The target is a DUF2922 domain-containing protein from Peptoniphilaceae, or possibly one domain of it. Its site combines a strand, a helix and neighbouring loops, and the binder is a nanobody.

Target sequence: MDKKYLNLTFVDEGQKQATLRVNTPKDGLDGNTAKAGAQAIVASGIFRAKGKFVAAQKAELVTVTSDTLFTVNE

Starting nanobody: QVQLQESGGGLVQAGESLRLSCAASGGTSSINIMGWFRQAPGKEREFVASIAVRRGSTYAMDFVKGRFTISRDNSKNTLYLQMNSLKPEDTAVYYCAAFAIRYDYGEPEVDLYWGQGTQVTVSS

Structure prediction before any mutation:
Amino acid sequence: MDKKYLNLTFVDEGQKQATLRVNTPKDGLDGNTAKAGAQAIVASGIFRAKGKFVAAQKAELVTVTSDTLFTVNE
Amino acid sequence: QVQLQESGGGLVQAGESLRLSCAASGGTSSINIMGWFRQAPGKEREFVASIAVRRGSTYAMDFVKGRFTISRDNSKNTLYLQMNSLKPEDTAVYYCAAFAIRYDYGEPEVDLYWGQGTQVTVSS
Repeated sequence: MDKKYLNLTFVDEGQKQATLRVNTPKDGLDGNTAKAGAQAIVASGIFRAKGKFVAAQKAELVTVTSDTLFTVNE
Repeated sequence: QVQLQESGGGLVQAGESLRLSCAASGGTSSINIMGWFRQAPGKEREFVASIAVRRGSTYAMDFVKGRFTISRDNSKNTLYLQMNSLKPEDTAVYYCAAFAIRYDYGEPEVDLYWGQGTQVTVSS
């Protein structure tokens, strides 16, 4: 089963980093919209590490896949 | 699951005004931030404005500052975008978005919900 989410890394006023995992239950926040989402998170002023977030530093699109190797009959 | 439905888009002349609405339903008590984004043909989706739900503090990007005002009616769980002095470059599909913070096993996660979008077309 494939699942995608974003890891957005921010820096605060004191140069401390923090990473937020952003899930999208439907399509809409992928690599093309990651910048826009990060800007909204910074602008909100409600997310903090030690201090308020002042910039987005990195965005990673994470894809998780799984293969079922066996299933026990029930 | 949070559901968002935009309305209020349409065709207007440059210099005119429109007001967009976004009704939120389902699990809305967990929403921390709501915002407006837009996407013009062939361009990336861009952030326009946001509001912190509890505090009511707002932010708008410089390219719309002074022209667009974001607001929210808490009693109706409805987000608004008042768009004044519209320009042809404001033509886009406008999306409502909601950011909900979850805390699972110590790390905060953000669930981001989108509406279906409403078309705004500004002719010269």

The structures and binding effects described here, however plausible, are computed rather than measured. Numbering runs sequentially along each chain, with no antibody scheme. Changed residues belong to the binder, and those they touch to the target. Each variant is compared with the parent sequence, the best design so far.

## Variant 1

Ala52 in CDR2 grazes target Ile46. Val110 in CDR3 touches Leu20, Val22 and Phe47, and pairs backbones with Arg21 and Asn23. Does binding get worse or better with valine in place of Ala52 and isoleucine in place of Val110?

Prediction: Much better, and this becomes the parent sequence. Val52 rests against target Ser44 and Ile46, while Ile110 keeps the pairing and trades Leu20 for Ile41. The larger side chains probably fill the interface better, though their shares cannot be separated.

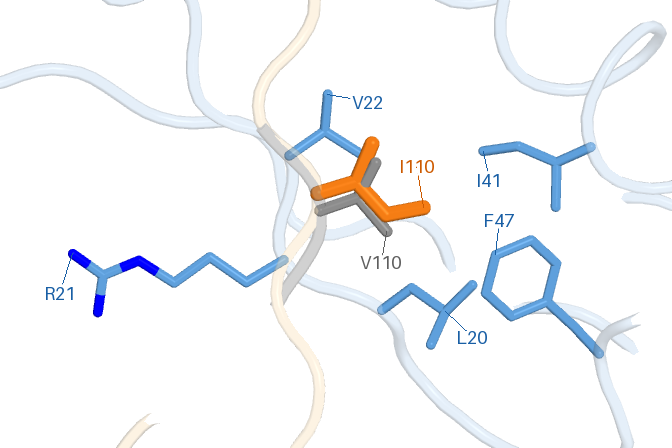
Isoleucine (orange, new) in place of Val110 (gray, old), with target Leu20, Val22, Ile41 and Phe47 (blue). Throughout, dashed lines are the polar contacts of just the one model drawn; some don't hold up in repeat predictions, and the text doesn't count them.

## Variant 2

Arg55 brushes target Gly45 and Ile46, and Tyr113 lies against Pro25. What is the binding outcome of phenylalanine in place of Arg55 and serine in place of Tyr113?

Prediction: No meaningful shift, so the parent stays. Phe55 meets Ile46 but Ser113 loses Pro25, effects that may cancel.

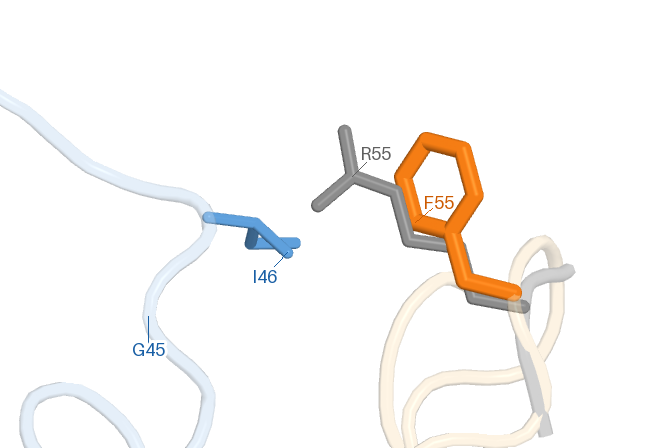
Phenylalanine in place of Arg55, with target Gly45 and Ile46.

## Variant 3

Glu109 forms a salt bridge with target Arg21 and a hydrogen bond with Asn23, while Ile110 touches Val22, Ile41 and Phe47. Is glutamine in place of Glu109, with valine in place of Ile110, a downgrade?

Prediction: No, essentially a lateral move, and the parent stays. Val110 trades Ile41 for Leu20. Gln109 hydrogen-bonds to Arg21 and Asn23, suggesting that the charge is dispensable.

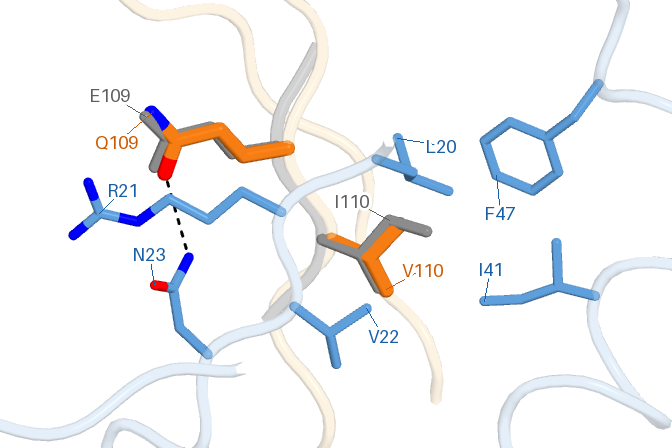
Changes to Gln109 and Val110, with target Arg21, Asn23 and Ile41.

## Variant 4

Ile101 touches target Phe47, and Leu112 touches Val22 and pairs backbones with Asn23. What do tyrosine in place of Ile101 and threonine in place of Leu112 do to affinity?

Prediction: They reduce it sharply. No reliable bound structure emerges, but tyrosine may crowd the site, or threonine may offer too little nonpolar surface.

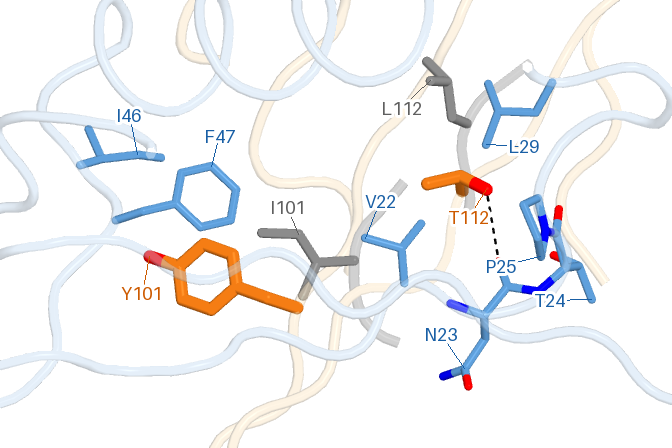
Changes to Tyr101 and Thr112, with target Val22, Asn23 and Phe47.

## Variant 5

Glu109 bridges to target Arg21, while Asp111 hydrogen-bonds to Asn23 and touches Pro25. Do histidine in place of Glu109 and tyrosine in place of Asp111 make the association less stable?

Prediction: Yes, far less stable. The binder's placement becomes uncertain, perhaps because rings fit these polar contacts poorly.

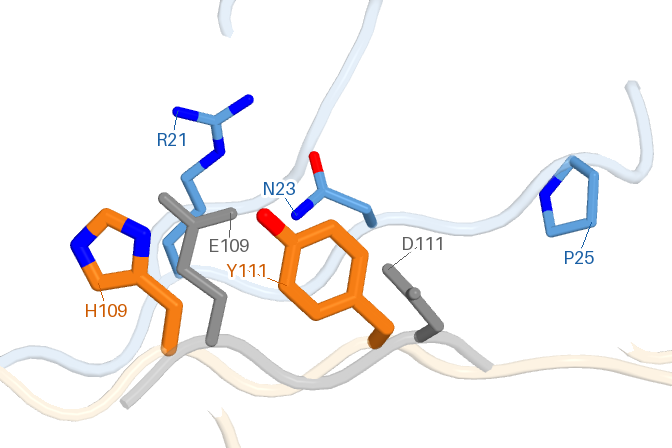
Changes to His109 and Tyr111, with target Arg21, Asn23 and Pro25.

## Variant 6

Ile101 and Ile110 both lean on target Phe47. Does binding get worse or better with valine in place of each?

Prediction: Most likely neither, and the parent stays. Both valines still reach target Phe47. Position 110 loses Ile41, but new contacts, including binder Pro108 with target Leu20, may compensate.

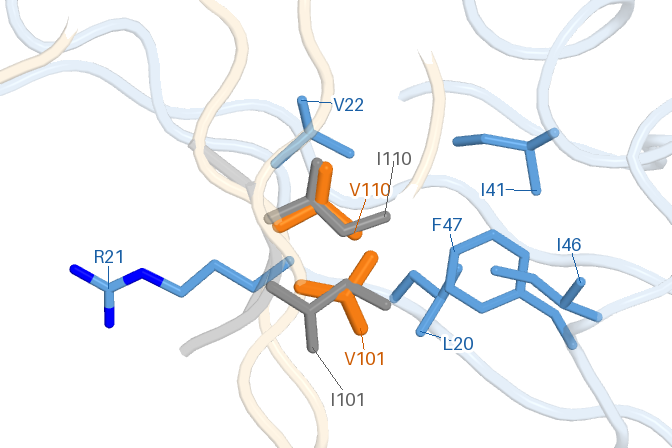
Changes to Val101 and Val110, with target Val22, Ile41 and Phe47.

## Variant 7

Phe99 covers target Gly37, Ala40 and Ile41, Arg102 grazes Asn23, and Glu109 engages Arg21 and Asn23. What comes of tyrosine in place of Phe99, lysine in place of Arg102 and glutamine in place of Glu109?

Prediction: An improvement, and all three carry forward. Tyr99 keeps the ring's contacts and adds a hydrogen bond to the Gly37 backbone, a plausible but unisolated cause. Lys102 remains peripheral, and Gln109 swaps the salt bridge for a hydrogen bond.

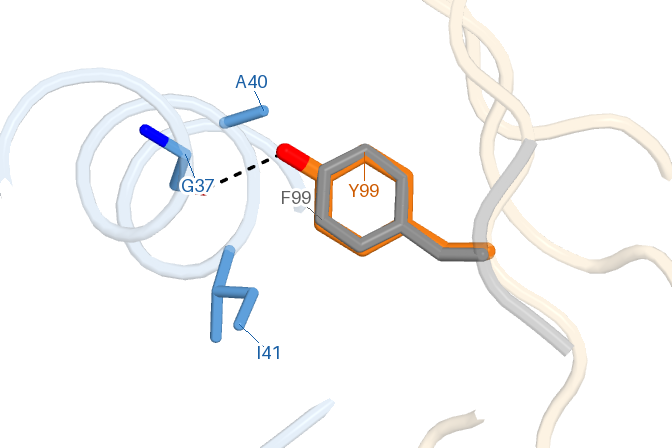
Tyrosine in place of Phe99, with target Gly37, Ala40 and Ile41.

## Variant 8

Ile33 in CDR1 contacts target Ser44 and Ile46, and Ile110 contacts Val22, Ile41 and Phe47. Is tryptophan in place of Ile33, with threonine in place of Ile110, a downgrade?

Prediction: Yes, a large one, with no dependable model of the complex. Tryptophan may be too bulky, or threonine too polar for its hydrophobic neighbours.

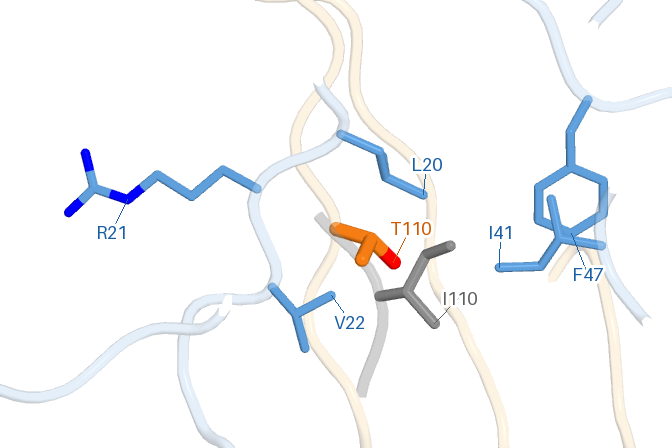
Threonine in place of Ile110, with target Val22, Ile41 and Phe47.

## Variant 9

Val52 touches target Ser44 and Ile46, Tyr99 hydrogen-bonds to Gly37, and Lys102 skims Asn23. What do asparagine in place of Val52, phenylalanine in place of Tyr99 and arginine in place of Lys102 do to affinity?

Prediction: They reduce it. Asn52 loses Ser44 and Phe99 loses the hydrogen bond, and either loss could be responsible. Arg102 still only skims Asn23.

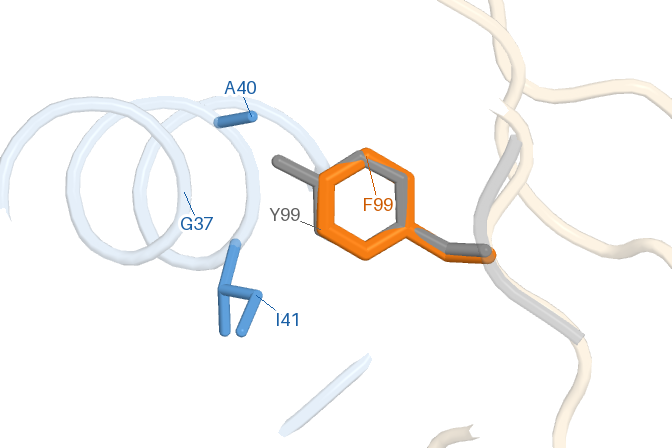
Phenylalanine in place of Tyr99, with target Gly37, Ala40 and Ile41.

## Variant 10

Binder Asn32 brushes target Ile46, and Leu112 holds Val22 and Asn23. Do tyrosine in place of Asn32 and serine in place of Leu112 destabilize the association?

Prediction: Yes, greatly. The bound arrangement is unresolved, though losing leucine's nonpolar contact is a possible cause, as in variant 4.

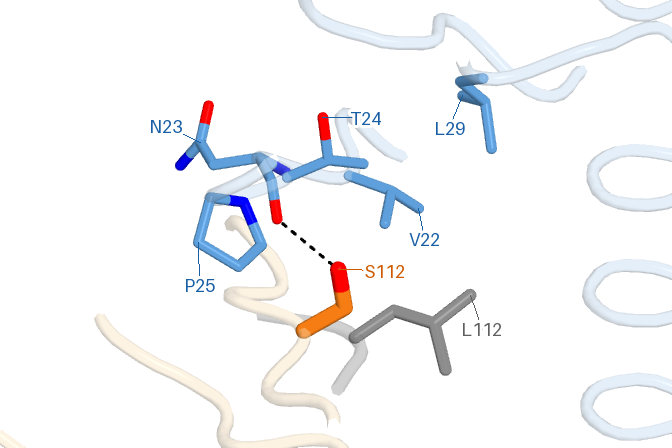
Serine in place of Leu112, with target Val22 and Asn23.

## Variant 11

Asp104 has no lasting target contact, and Tyr113 rests on target Pro25. Does binding get worse or better with tyrosine in place of Asp104 and glycine in place of Tyr113?

Prediction: Better, most likely, and both carry forward. Neither new residue steadily touches the target, but binder Arg45 gains target Thr33, and binder Leu112 gains a backbone hydrogen bond to Thr24. The benefit may be indirect, through the loop settling differently.

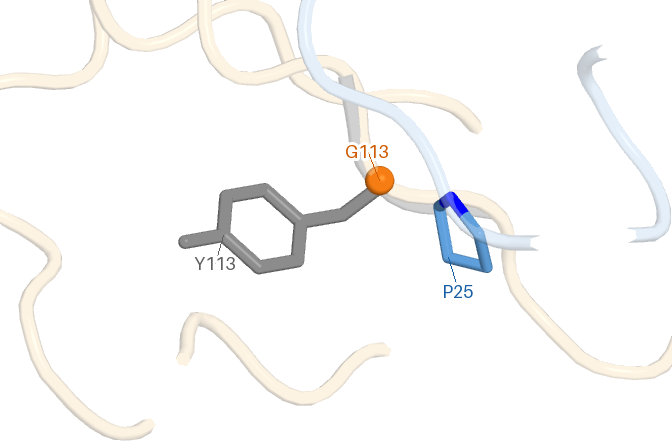
Glycine in place of Tyr113, with target Pro25.

## Variant 12

Binder Asn32 grazes target Ile46, Tyr103 has no steady partner, and Pro108 skims target Leu20, Arg21 and Phe47. What comes of glutamine in place of Asn32, phenylalanine in place of Tyr103 and alanine in place of Pro108?

Prediction: A large reduction in binding, with no trustworthy placement. Such light contacts do not explain it, although proline may help shape CDR3.

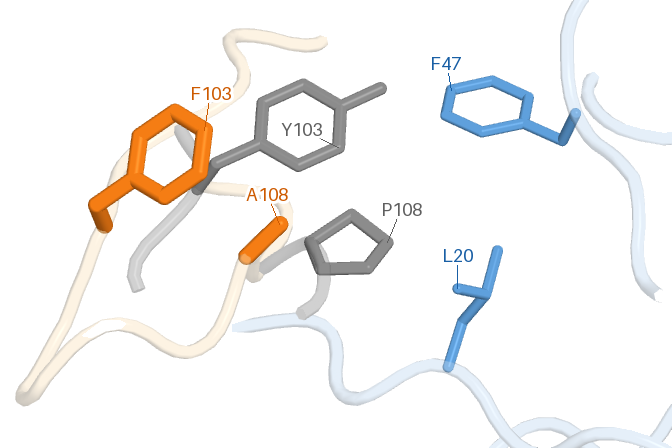
Changes to Phe103 and Ala108, with target Leu20 and Phe47.

## Variant 13

Val52 meets target Ser44 and Ile46, Tyr104 has no steady contact, and Ile110 meets target Val22, Ile41 and Phe47. Are alanine in place of Val52, aspartate in place of Tyr104 and valine in place of Ile110 a downgrade?

Prediction: Yes, a steep one, leaving the complex uncertain. These reversions undo variant 1 and part of variant 11, so reduced nonpolar packing probably contributes.

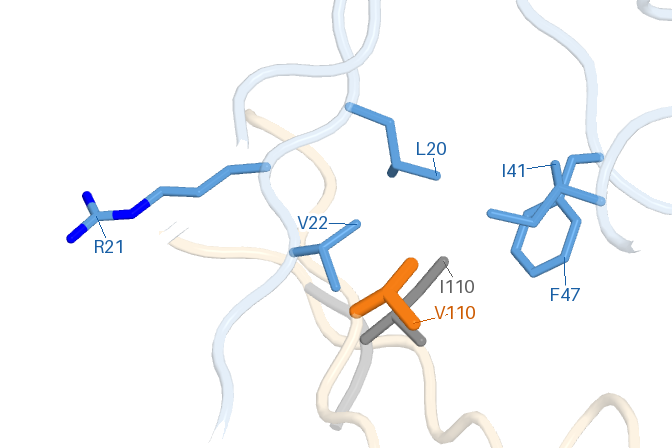
Valine in place of Ile110, with target Val22, Ile41 and Phe47.

## Variant 14

Pro108 lightly touches target Leu20, Arg21 and Phe47, while Leu112 lies along Val22, Asn23 and Thr24. What do phenylalanine in place of Pro108 and isoleucine in place of Leu112 do to affinity?

Prediction: They lower it greatly, and no clear binding mode remains. Losing proline's rigidity or branching nearer the backbone at 112 could disturb the strand pairing.

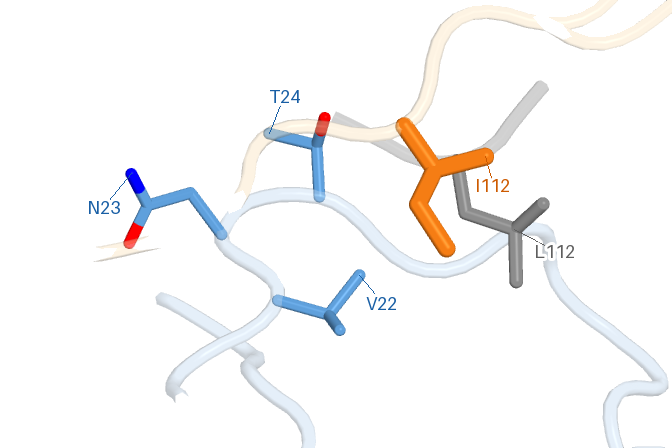
Isoleucine in place of Leu112, with target Val22, Asn23 and Thr24.

## Variant 15

Ile101 and Ile110 share target Phe47, while Lys102 now lacks a steady contact. Does valine in place of each isoleucine, with arginine in place of Lys102, make the association less stable?

Prediction: Yes, far less stable, with no reliable structure. The same valines are tolerated in variant 6, and the contacts do not explain the difference. The altered parent sequence may matter.

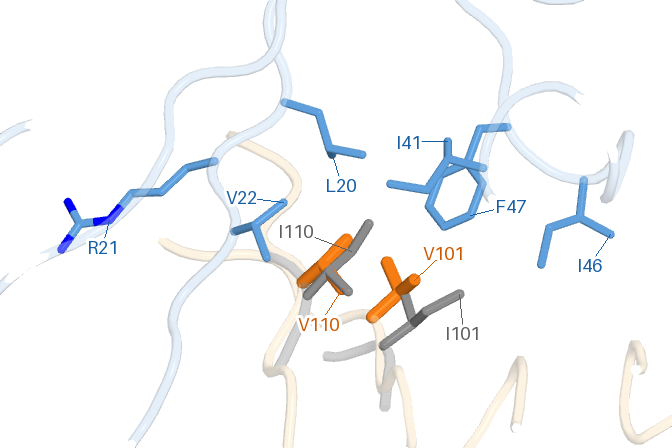
Changes to Val101 and Val110, with target Val22, Ile41 and Phe47.

## Variant 16

Binder Asn32 skims target Ile46, and Ile110 sits among Val22, Ile41 and Phe47. Does binding get worse or better with lysine in place of Asn32 and tryptophan in place of Ile110?

Prediction: Much worse, most likely. The binder cannot be placed with confidence, perhaps because tryptophan overfills the space.

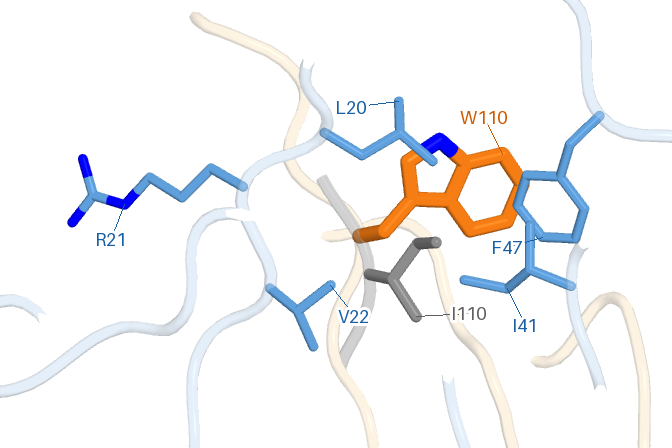
Tryptophan in place of Ile110, with target Val22, Ile41 and Phe47.

## Variant 17

In CDR2, Ser50 grazes target Ala40 and Ala43, and Tyr59 rests on Ala43. What is the binding outcome of tryptophan in place of Ser50 and valine in place of Tyr59?

Prediction: A large reduction, with the geometry unresolved. Tryptophan may collide with the helix, or valine may fall short of it.

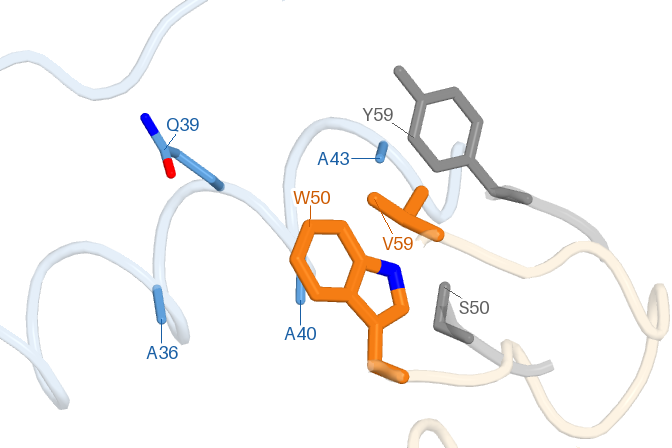
Changes to Trp50 and Val59, with target Ala40 and Ala43.

## Variant 18

Ile101 and Ile110 contact target Phe47, and Gln109 hydrogen-bonds to Asn23. Is serine in place of Ile101, with leucine in place of both Gln109 and Ile110, a downgrade?

Prediction: Yes, a severe one, without a convincing complex. Serine offers less nonpolar surface, Leu109 has no side-chain hydrogen bonding, and Leu110 differs in shape. Any of these might contribute.

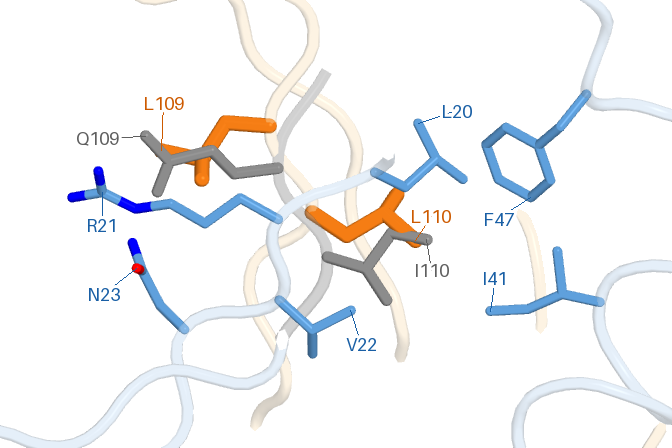
Changes to Leu109 and Leu110, with target Arg21, Asn23 and Phe47.

## Variant 19

Ile33 and Val52 share target Ser44 and Ile46, and Gln109 engages Arg21 and Asn23. What do tyrosine in place of Ile33, asparagine in place of Val52 and aspartate in place of Gln109 do to affinity?

Prediction: They reduce it sharply, leaving the new contacts unknown. The Ile46 patch may prefer compact nonpolar partners, consistent with variants 8 and 9, and aspartate may be too short.

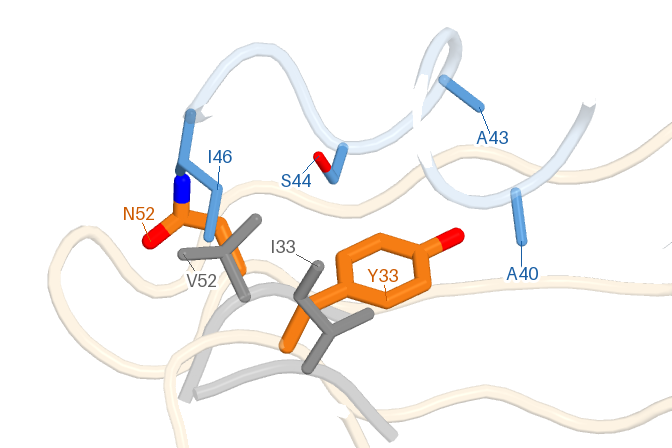
Changes to Tyr33 and Asn52, with target Ser44 and Ile46.

## What the predictions favor

The best design is variant 11, which also carries the changes of variants 1 and 7 and is predicted to bind far better than the start.

Final nanobody: QVQLQESGGGLVQAGESLRLSCAASGGTSSINIMGWFRQAPGKEREFVASIVVRRGSTYAMDFVKGRFTISRDNSKNTLYLQMNSLKPEDTAVYYCAAYAIKYYYGEPQIDLGWGQGTQVTVSS

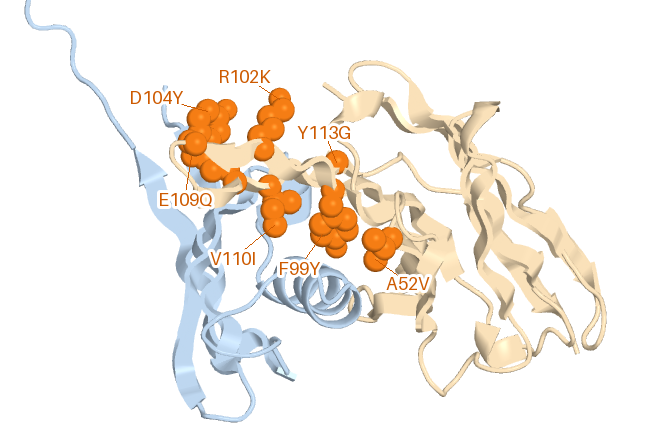
The final complex, with the target pale blue, the binder pale orange and the changed side chains as orange spheres.

Because changes always come in groups, preferences at single positions are inferences. Along the target strand, the predictions favor backbone pairing through binder Ile110 and Leu112, flanked by hydrogen bonds from glutamine or glutamate at 109 and aspartate at 111. Target Val22, Ile41 and Phe47 suit medium aliphatic side chains at binder positions 101, 110 and 112, with valine at the first two tolerated only in some backgrounds.

The target helix suits aromatic partners: binder Phe37, Phe47, Tyr59 and Tyr99, the last adding a hydrogen bond. Target Ser44 and Ile46 suit the compact, nonpolar Ile33 and Val52 of the binder. Its Tyr104 and Gly113 are favored as a pair, apparently indirectly.

The predictions favor keeping binder Pro108 and Leu112, and avoiding large rings at 33, 50, 101 and 110 and small polar side chains at 52, 101, 110 and 112.